# Methylmalonyl-CoA Epimerase and an Antibody Fv: Questions at the Interface

The target is methylmalonyl-CoA epimerase, with this sequence: MHRINHIGVAVRSLGTSADLFARLFGAPPAHTEHVEEQRADIAFFPVGGSSVELIESTAPDSAIAKFIAKRGEGIHHICLEVSDIDGEIARLKGLGFVFVNDVPGDGGHGMRVAFLHPSSTNGVLVELCEPMSGAAVP

The starting binder is an antibody Fv, its heavy chain (HC) and light chain (LC) each numbered sequentially: VH: QVQLVQSGAEVKKPGSSVKVSCKTSGGSFSPYPVNWVRQAPGQGPEWMGRVIPRHDEINYAQKFQGRITITADKSTSTAYMELSSLTSEDTAIYYCARGKGIVGGFSFEYWGQGTLVTVSS VL: QSVLTQPPSASGTPGQRVTISCSGSSSNIGLTRPNWYQHLPGTAPKLLMSSWGERPSGVPARFSGSKSGTSASLAISGLRSEDEADYYCASLEDNLNTLVFGGGTKLTVL

A model of the two together, with the target as the first chain:
Amino acid sequence: MHRINHIGVAVRSLGTSADLFARLFGAPPAHTEHVEEQRADIAFFPVGGSSVELIESTAPDSAIAKFIAKRGEGIHHICLEVSDIDGEIARLKGLGFVFVNDVPGDGGHGMRVAFLHPSSTNGVLVELCEPMSGAAVP
Amino acid sequence: QVQLVQSGAEVKKPGSSVKVSCKTSGGSFSPYPVNWVRQAPGQGPEWMGRVIPRHDEINYAQKFQGRITITADKSTSTAYMELSSLTSEDTAIYYCARGKGIVGGFSFEYWGQGTLVTVSS
Amino acid sequence: QSVLTQPPSASGTPGQRVTISCSGSSSNIGLTRPNWYQHLPGTAPKLLMSSWGERPSGVPARFSGSKSGTSASLAISGLRSEDEADYYCASLEDNLNTLVFGGGTKLTVL
């Protein structure tokens, strides 16, 4: 684990929440994008080499929508940056951690990603991300 | 390019209602707040309210609470503003407006052409 | 009565610098930089400065905004005859879901 890459925050509306967090950080989001795989729109706030990501669902049955329906708005997941995601998956499985998926998927921006199941992490959804050559986090 | 096209001018009697439409073309509609702003002769603009079509999330300015209804129809990419119990003080140009992106939705880069509503007997 | 107070008029000659003030409160400008709009008769209003302090594409660099405490200013340098218009400030309220406007400033270019 090299660092926290980002913290994902589930919100009902980017239009409202981005103004709130811009006030908190004293700066606008660096950018927004649509992530089809997550059926979400995301606003990115860089903080000390890491990012706070506000995530709005674009569909009523997305993971973000289900999270909000159960728990309200709040921290959805923590993403940890790793240099070798396949090696980290193998290591963590050997220690008894459970994965939602153990074959890395496309996380956008040249990132490969995998999720630990919260059952083995005290209810915290943990994402692993591996940057590909030339990929950068704001 | 995004365009907001409003319904035509209207002449109304006191006590009646008016419903102004705002159709979005040349871009997506659902995630973007659509705002309503009016300007009466000799006065500054007034923000009246907004709708976020994706969530049917609606906010009204307190001044218009009880007489304003804002709705959105995602199937036609059209927002509506209805103002009831009209008086001569409601004579104004009514605009719809929105921001360029999903965020910064109160910095209005896109404006409709305006709809003149005249309230007279 | 507007929540944001602007002078009702301003004037200048071509080439001069003119400022237009906007006075608010701790619940609006004190928290968030205002937007600025130019309004020419017969056209829709035009955004000059966003609440992020950015000029939209196509807005000349001679337009600039500043904020201090609960007040803000729009500055127009190198004044041109085409700048003759109404100018409005607008600010997000502390509840993050309502917008308030100034009463406007009519700028005359002599």
């Amino acid at each position: 684990m090299h660092r926290i890459n980002h913290i994902g925050v589930a919100v009902r509306s980017l239009g409202t929440s981005a103004d709130l967090f811009a006030r908190l950080f004293g700066a606008p989001p660096a950018h927004t994008e649509h992530v089809e795989e997550q059926r979400a729109d995301i606003a990115f706030f860089p903080v000390g080499g890491s990012s706070v990501e506000l995530i709005e669902s674009t569909a009523p049955d997305s993971a973000i929508a289900k999270f909000i329906a159960k728990r309200g708005e709040g921290i959805h997941h923590i993403c940890l940056e790793v240099s070798d995601i396949d090696g980290e998956i193998a290591r963590l499985k050997g220690l008894g951690f459970v994965f939602v998926n153990d074959v890395p998927g496309d996380g956008g921006h040249g990132m490969r990603v995998a999720f630990l199941h919260p059952s083995s992490t005290n209810g915290v959804l943990v994402e692993l991300c591996e940057p590909m050559s030339g990929a950068a986090v704001p | 390019q995004v365009q907001l096209v409003q319904s035509g001018a209207e002449v109304k009697k006191p006590g009646s209602s008016v419903k102004v439409s705002c159709k979005t073309s040349g871009g997506s509609f659902s995630p973007y707040p659509v705002n309503w702003v009016r300007q009466a002769p000799g006065q500054g603009p007034e923000w009246m309210g907004r709708v976020i079509p994706r969530h049917d999330e609606i906010n009204y300015a307190q001044k218009f609470q009880g007489r304003i209804t804002i709705t959105a129809d995602k199937s036609t990419s059209t927002a509506y503003m209805e103002l009831s119990s009209l008086t001569s003080e409601d004579t104004a140009i009514y605009y719809c407006a929105r921001g360029k992106g999903i965020v910064g939705g109160f910095s209005f880069e896109y404006w409709g052409q305006g709809t003149l509503v005249t309230v007279s007997s | 009565q507007s929540v944001l107070t602007q002078p009702p008029s301003a004037s200048g000659t071509p080439g001069q610098r003119v400022t237009i003030s906007c006075s608010g409160s701790s619940s609006n400008i004190g928290l968030t930089r205002p937007n600025w709009y130019q309004h020419l008769p017969g056209t829709a209003p035009k955004l000059l400065m966003s609440s992020w302090g950015e000029r939209p594409s196509g807005v000349p660099a001679r337009f600039s905004g500043s904020k201090s405490g609960t007040s803000a200013s729009l500055a127009i340098s190198g004044l041109r005859s085409e700048d003759e218009a109404d100018y409005y400030c607008a600010s997000l309220e502390d509840n993050l879901n309502t917008l308030v406007f100034g009463g406007g400033t009519k700028l005359t270019v002599l």

Nothing here was measured at the bench; the structures and the effects of every change are computed by a structure prediction model.

## CDR-H2, CDR-L1 and CDR-L3

Q: Step 1 makes three changes to the starting pair, which is the first working design: HC Arg54 to His in CDR-H2, LC Leu31 to Glu in CDR-L1, and LC Leu96 to Tyr in CDR-L3. What happens to the complex?

A: The trio is predicted to strongly destabilize the complex, so the working design stays as it is. There, HC Arg54 forms salt bridges with target Asp41 and Glu56 and packs against target Thr58. LC Leu31 packs on target Arg23, and LC Leu96 lies against target Asp19, Leu20 and Arg23. The model finds no reliable placement for the variant, so its new contacts can't be read, and the loss can't be assigned to any one change.

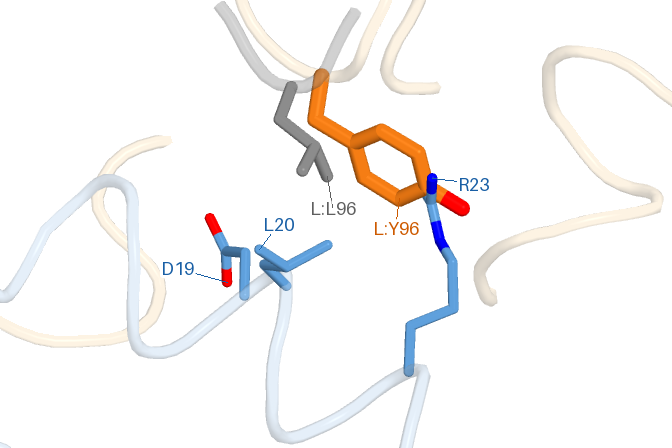
LC Leu96 to Tyr, laid onto the earlier design's pose, with the old side chain gray, the new one orange and target Asp19, Leu20 and Arg23 blue. Dashes in these pictures mark polar contacts in a single prediction; a bond that most other predictions lack is treated as absent in the text.

Q: Step 2 makes only one of those changes, LC Leu31 to Glu. Does a negative charge suit this spot in CDR-L1?

A: Apparently not: the change is predicted to destabilize the complex, and Leu31 is kept. Leu31 packs on target Arg23, a positively charged residue, so an acidic partner might look attractive. Yet the model settles on no dependable pose for Glu31, and no salt bridge can be claimed. Opposite charge alone is evidently not enough here.

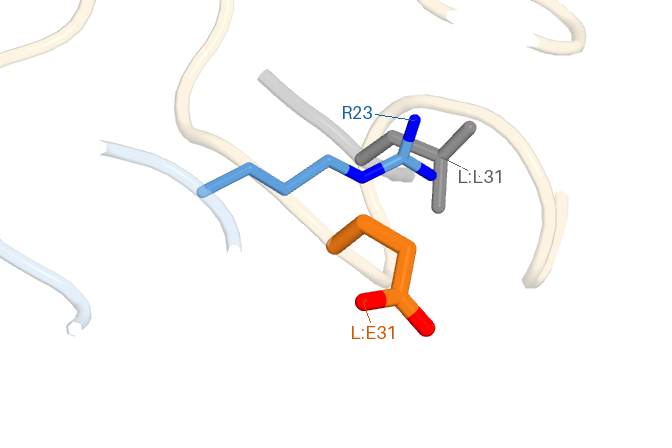
LC Leu31 to Glu, shown with target Arg23.

Q: Step 3 tries LC Leu31 to Ile, which keeps the side chain greasy and the same size. Is that close enough?

A: No, this too is predicted to destabilize the complex, and the working design is unchanged. Ile differs from Leu only in where its side chain branches, so losing hydrophobic character can't be the explanation. Shape may matter in the packing on target Arg23, but without a trustworthy pose the contacts don't settle it.

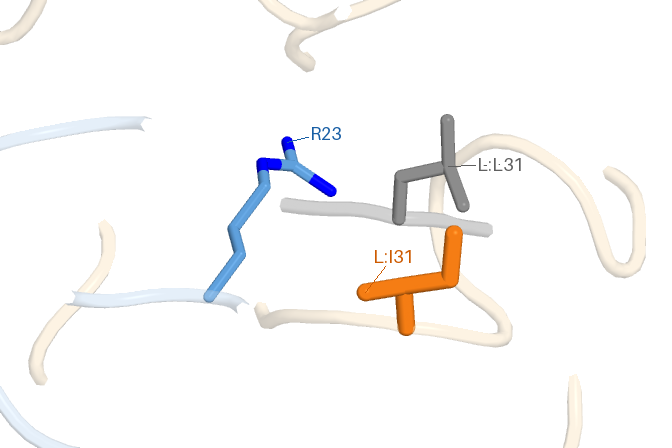
LC Leu31 to Ile, shown with target Arg23.

## CDR-H3 and the light chain

Q: Step 4 changes HC Gly99 to Arg, near the start of CDR-H3. What does a long, charged side chain do where there was none?

A: It is predicted to strongly stabilize the complex, and the Arg99 version becomes the working design. Gly99 has no lasting contact with the target. Arg99 only comes near target Gly15, while HC Ile102 now also packs on target Thr32. Extra reach may help, but these modest contacts don't account for so large an effect.

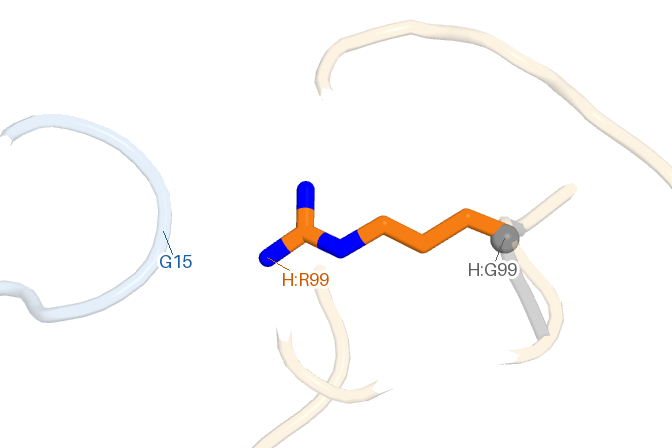
HC Gly99 to Arg, shown with target Gly15.

Q: Step 5 combines three light-chain changes: Leu31 to Gly in CDR-L1, with Glu93 to Asp and Leu96 to Ile in CDR-L3. How does the complex respond?

A: It is predicted to be strongly destabilized, and none of the three is kept. In the working design, LC Leu31 packs on target Arg23, LC Glu93 lightly approaches the same residue, and LC Leu96 covers target Thr16, Leu20 and Arg23. Gly31 has no side chain to pack with, a likely cost. Still, the variant has no well-defined pose, and the three effects can't be separated.

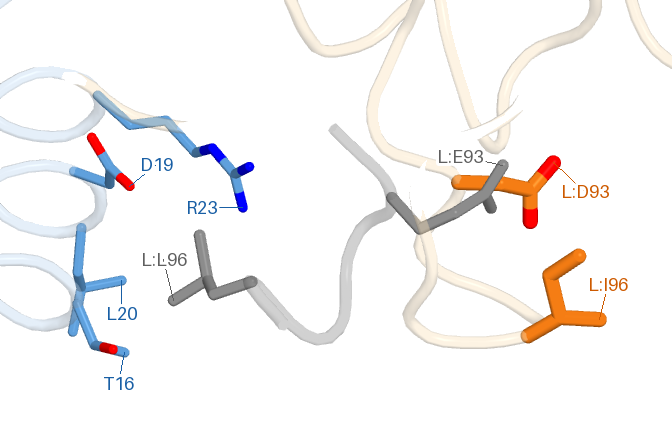
LC Leu96 to Ile and LC Glu93 to Asp, laid onto the earlier design's pose, with target Thr16, Asp19, Leu20 and Arg23.

Q: Step 6 returns HC Arg99 to Gly and adds HC Ser107 to Thr, also in CDR-H3, and LC Thr32 to Gln in CDR-L1. What is the net result?

A: The set is predicted to destabilize the complex, leaving the working design in place. LC Gln32 keeps the hydrogen bond that Thr32 made to target Arg23, and HC residue 107 has no steady target contact either way. HC Val103 loses its packing on target Leu14, and the backbone of HC Gly105 loses its hydrogen bond to target Asp19. Removing Arg99 is a likely contributor, since step 4 tested that position alone.

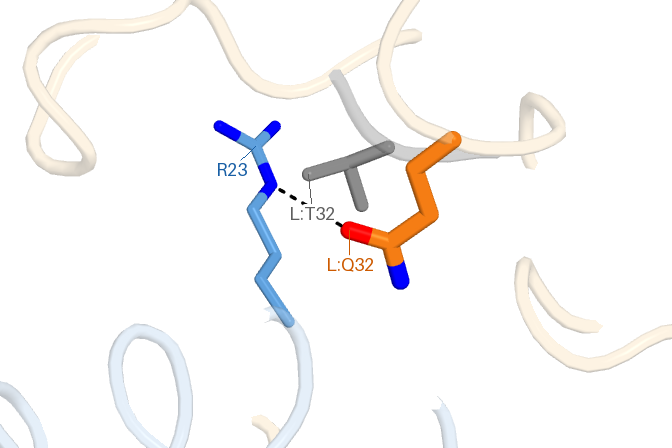
LC Thr32 to Gln, shown with target Arg23.

Q: Step 7 makes three changes in CDR-H3: HC Arg99 to Pro, Ile102 to Arg and Glu109 to Ala. Can a new charge at 102 pay its way?

A: Not in this company: the combination is predicted to destabilize the complex and is dropped. HC Ile102 packs on target Leu14, Thr32 and Asp41. Arg102 keeps Leu14 and gains salt bridges with target Asp41 and Glu56, but HC Val103 loses its packing on target Leu14, Ala18 and Thr32. The new charge pairs may not repay that lost hydrophobic contact, though Arg99 is gone as well.

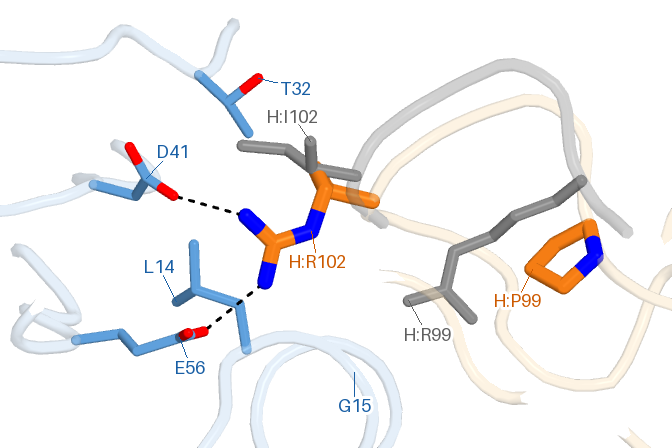
HC Ile102 to Arg and HC Arg99 to Pro, shown with target Leu14, Gly15, Thr32, Asp41 and Glu56.

Q: Step 8 isolates LC Leu96 to Ile in CDR-L3. How much does this small swap matter?

A: A great deal: it is predicted to strongly destabilize the complex, so Leu96 remains. Ile96 still packs on target Thr16, Leu20 and Arg23, just as Leu96 does. Elsewhere, LC Thr32 loses its hydrogen bond to target Arg23 and LC Leu92 its packing on target Asp19, while HC Arg50, Glu57 and Arg99 gain hydrogen bonds. This mixed picture doesn't explain the size of the loss.

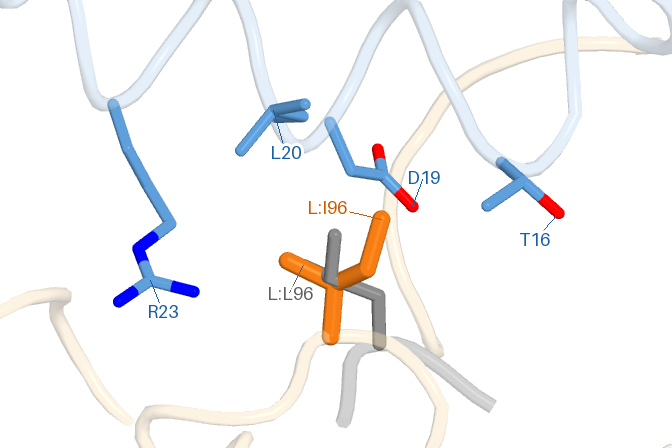
LC Leu96 to Ile, shown with target Thr16, Asp19, Leu20 and Arg23.

Q: Step 9 pairs HC Glu57 to Asp in CDR-H2 with HC Arg99 to Lys in CDR-H3 and LC Glu93 to Leu in CDR-L3. Do these mostly conservative swaps hold up?

A: They are predicted to strongly destabilize the complex, and the working design doesn't move. All three original residues make only light contact, with target Ser13, Gly15 and Arg23 respectively. Lys99 keeps the positive charge of Arg99, so charge alone may not be what counts there. With three changes and no clear pose, nothing firmer follows.

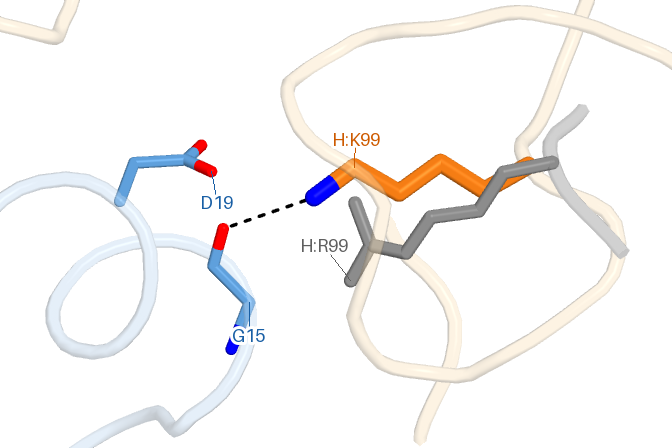
HC Arg99 to Lys, shown with target Gly15 and Asp19.

## The tip of CDR-H3

Q: Step 10 changes HC Ile102 to Phe and HC Val103 to Thr, together with LC Leu96 to Ile, the swap from step 8. What does the trio do?

A: It is predicted to stabilize the complex, and all three changes enter the working design. HC Phe102 packs on target Leu14, Gly15, Ala18 and Thr32, where Ile102 had Leu14, Thr32 and Asp41. Thr103 moves to target His31, and HC Arg50 gains hydrogen bonds to target Thr16 and the backbone of Gly15. The larger aromatic ring probably helps cover the target's nonpolar surface. Ile96 was harmful alone, so its effect seems to depend on its surroundings.

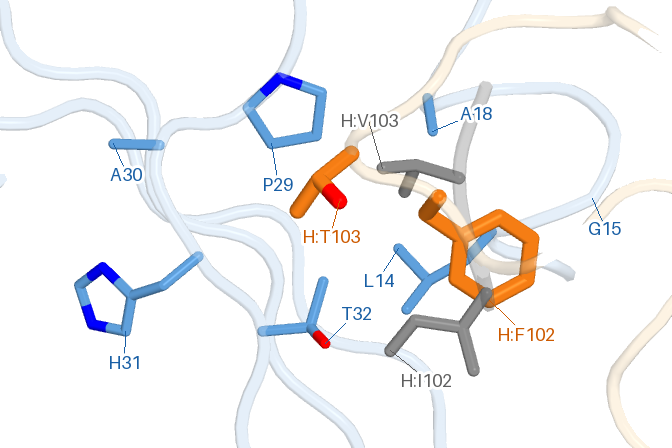
HC Ile102 to Phe and HC Val103 to Thr, with the old binder laid onto the new pose, beside target Leu14, Gly15, Ala18, Pro29, Ala30, His31 and Thr32.

Q: Step 11 changes HC Ser28 to Thr in CDR-H1, HC Glu57 to Ile in CDR-H2 and HC Gly101 to Ser in CDR-H3. What follows?

A: The set is predicted to stabilize the complex and is carried forward. HC Glu57 gives up hydrogen bonds to target Ser13 and Thr16, and Ile57 only grazes Ser13. Residues 28 and 101 have no steady target contact before or after. The gains lie at HC Thr103, which now hydrogen-bonds to target Thr32 and its backbone, and at HC Gly104, whose backbone pairs with that of target Pro29. Which change brings them about is unresolved.

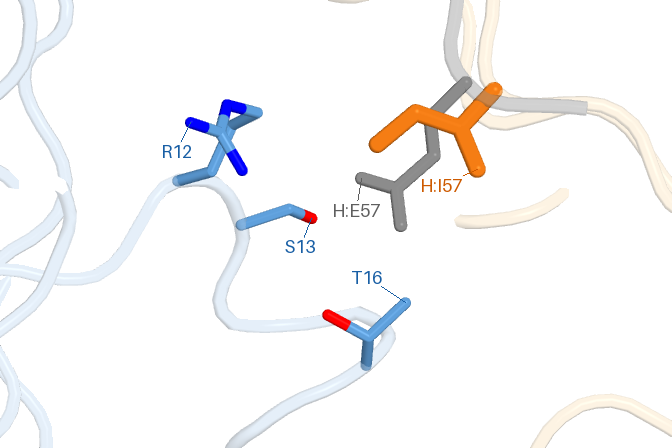
HC Glu57 to Ile, shown with target Arg12, Ser13 and Thr16.

Q: Step 12 changes HC Pro31 to Arg in CDR-H1, HC Arg50 to His in CDR-H2 and HC Thr103 to Tyr in CDR-H3. Do the new contacts outweigh the old?

A: They don't: the trio is predicted to strongly destabilize the complex, and the working design stands. HC Arg31 gains a salt bridge with target Asp41, and Tyr103 packs on target Ala30, His31 and Thr32. Against that, His50 loses the hydrogen bond Arg50 made to the backbone of target Gly15, and HC Gly104 loses its backbone pairing with target Pro29. His is shorter than Arg, which may explain the first loss, but no single change can be blamed.

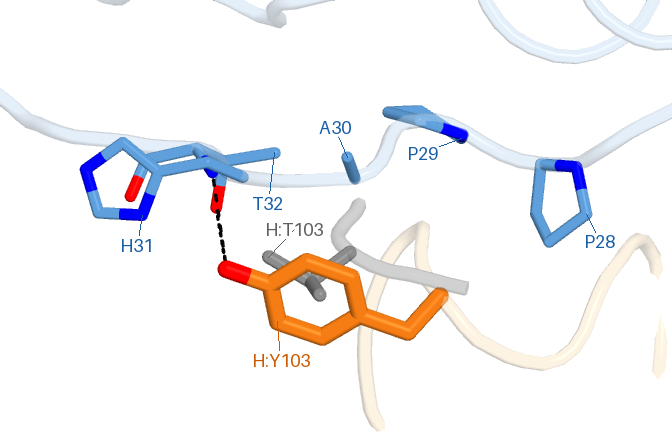
HC Thr103 to Tyr, shown with target Pro28, Pro29, Ala30, His31 and Thr32.

## CDR-H1, CDR-L3 and CDR-H2

Q: Step 13 introduces charge at three places: HC Pro31 to Lys in CDR-H1, and LC Leu92 to Glu and Ile96 to Lys in CDR-L3. Is the trade worthwhile?

A: The changes are predicted to strongly destabilize the complex, and none is adopted. LC Glu92 gains a salt bridge with target Arg23 but gives up Leu92's packing on target Asp19. LC Lys96 loses all of Ile96's packing on target Asp19, Leu20 and Arg23, plausibly because like charges repel at Arg23. HC Lys31 is no closer to target Asp41 than Pro31 was.

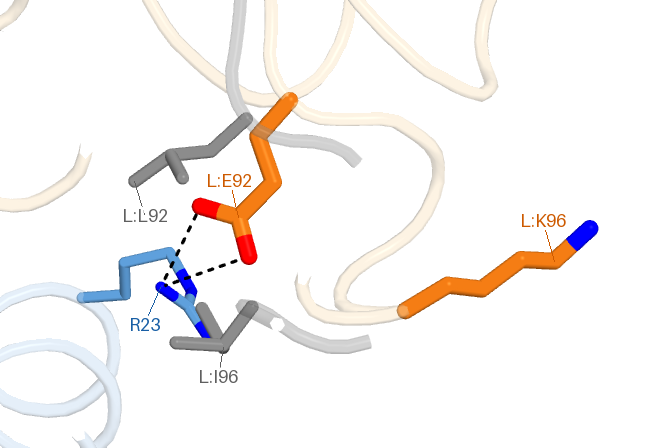
LC Ile96 to Lys and LC Leu92 to Glu, with the old binder laid onto the new pose, beside target Arg23.

Q: Step 14 revisits HC Arg54 to His in CDR-H2, this time alone. Can His do the work of Arg?

A: It can't, by this prediction: the change strongly destabilizes the modelled complex, and Arg54 stays. Arg54 holds salt bridges with target Asp41 and Glu56 and packs on target Thr58; His54 keeps only a hydrogen bond to Glu56. The pose also shifts, and HC Arg50 and Thr103 lose hydrogen bonds to the target's backbone. Arg's longer, firmly charged side chain likely suits this acidic pair better.

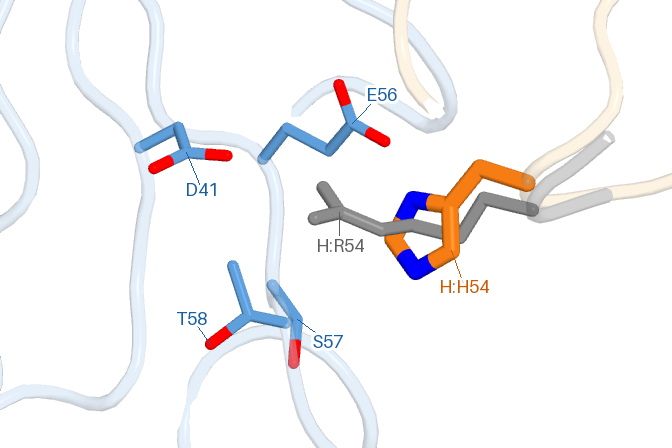
HC Arg54 to His, shown with target Asp41, Glu56, Ser57 and Thr58.

## The resulting interface

The best design overall is the one reached at step 11, predicted to form a far more stable complex than the starting pair: VH: QVQLVQSGAEVKKPGSSVKVSCKTSGGTFSPYPVNWVRQAPGQGPEWMGRVIPRHDIINYAQKFQGRITITADKSTSTAYMELSSLTSEDTAIYYCARRKSFTGGFSFEYWGQGTLVTVSS VL: QSVLTQPPSASGTPGQRVTISCSGSSSNIGLTRPNWYQHLPGTAPKLLMSSWGERPSGVPARFSGSKSGTSASLAISGLRSEDEADYYCASLEDNINTLVFGGGTKLTVL

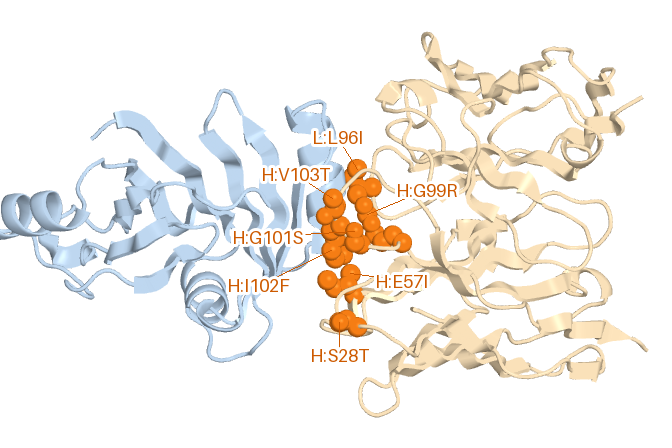
The whole final complex, with the target pale blue, the binder pale orange and the side chains that differ from the start as orange spheres.

## What this target wants from a binder

The predictions favor Arg at HC 54, facing the acidic pair Asp41 and Glu56; His fails there even alone. They also favor Arg at HC 99, which gains strongly over Gly by itself and is modelled in a salt bridge with target Asp19 in the final design. Pro and Lys at 99 appear only in losing combinations, so the case against them is weaker.

At the tip of CDR-H3, an aromatic Phe102 against target Leu14 and Gly15, beside a small, polar Thr103 bonding to Thr32, is the favored pairing, though the two were never tested apart. HC Arg50, reaching the backbone of target Gly15, also looks worth keeping.

On the light chain, Leu31 is best left alone, since Glu and Ile each do harm there. Position 96 wants a hydrophobic side chain, but whether Leu or Ile is better seems to depend on the heavy chain around it. The main thing to avoid is trading established packing for a new charge: salt bridges gained at HC 31, HC 102 and LC 92 all came in combinations predicted to lose.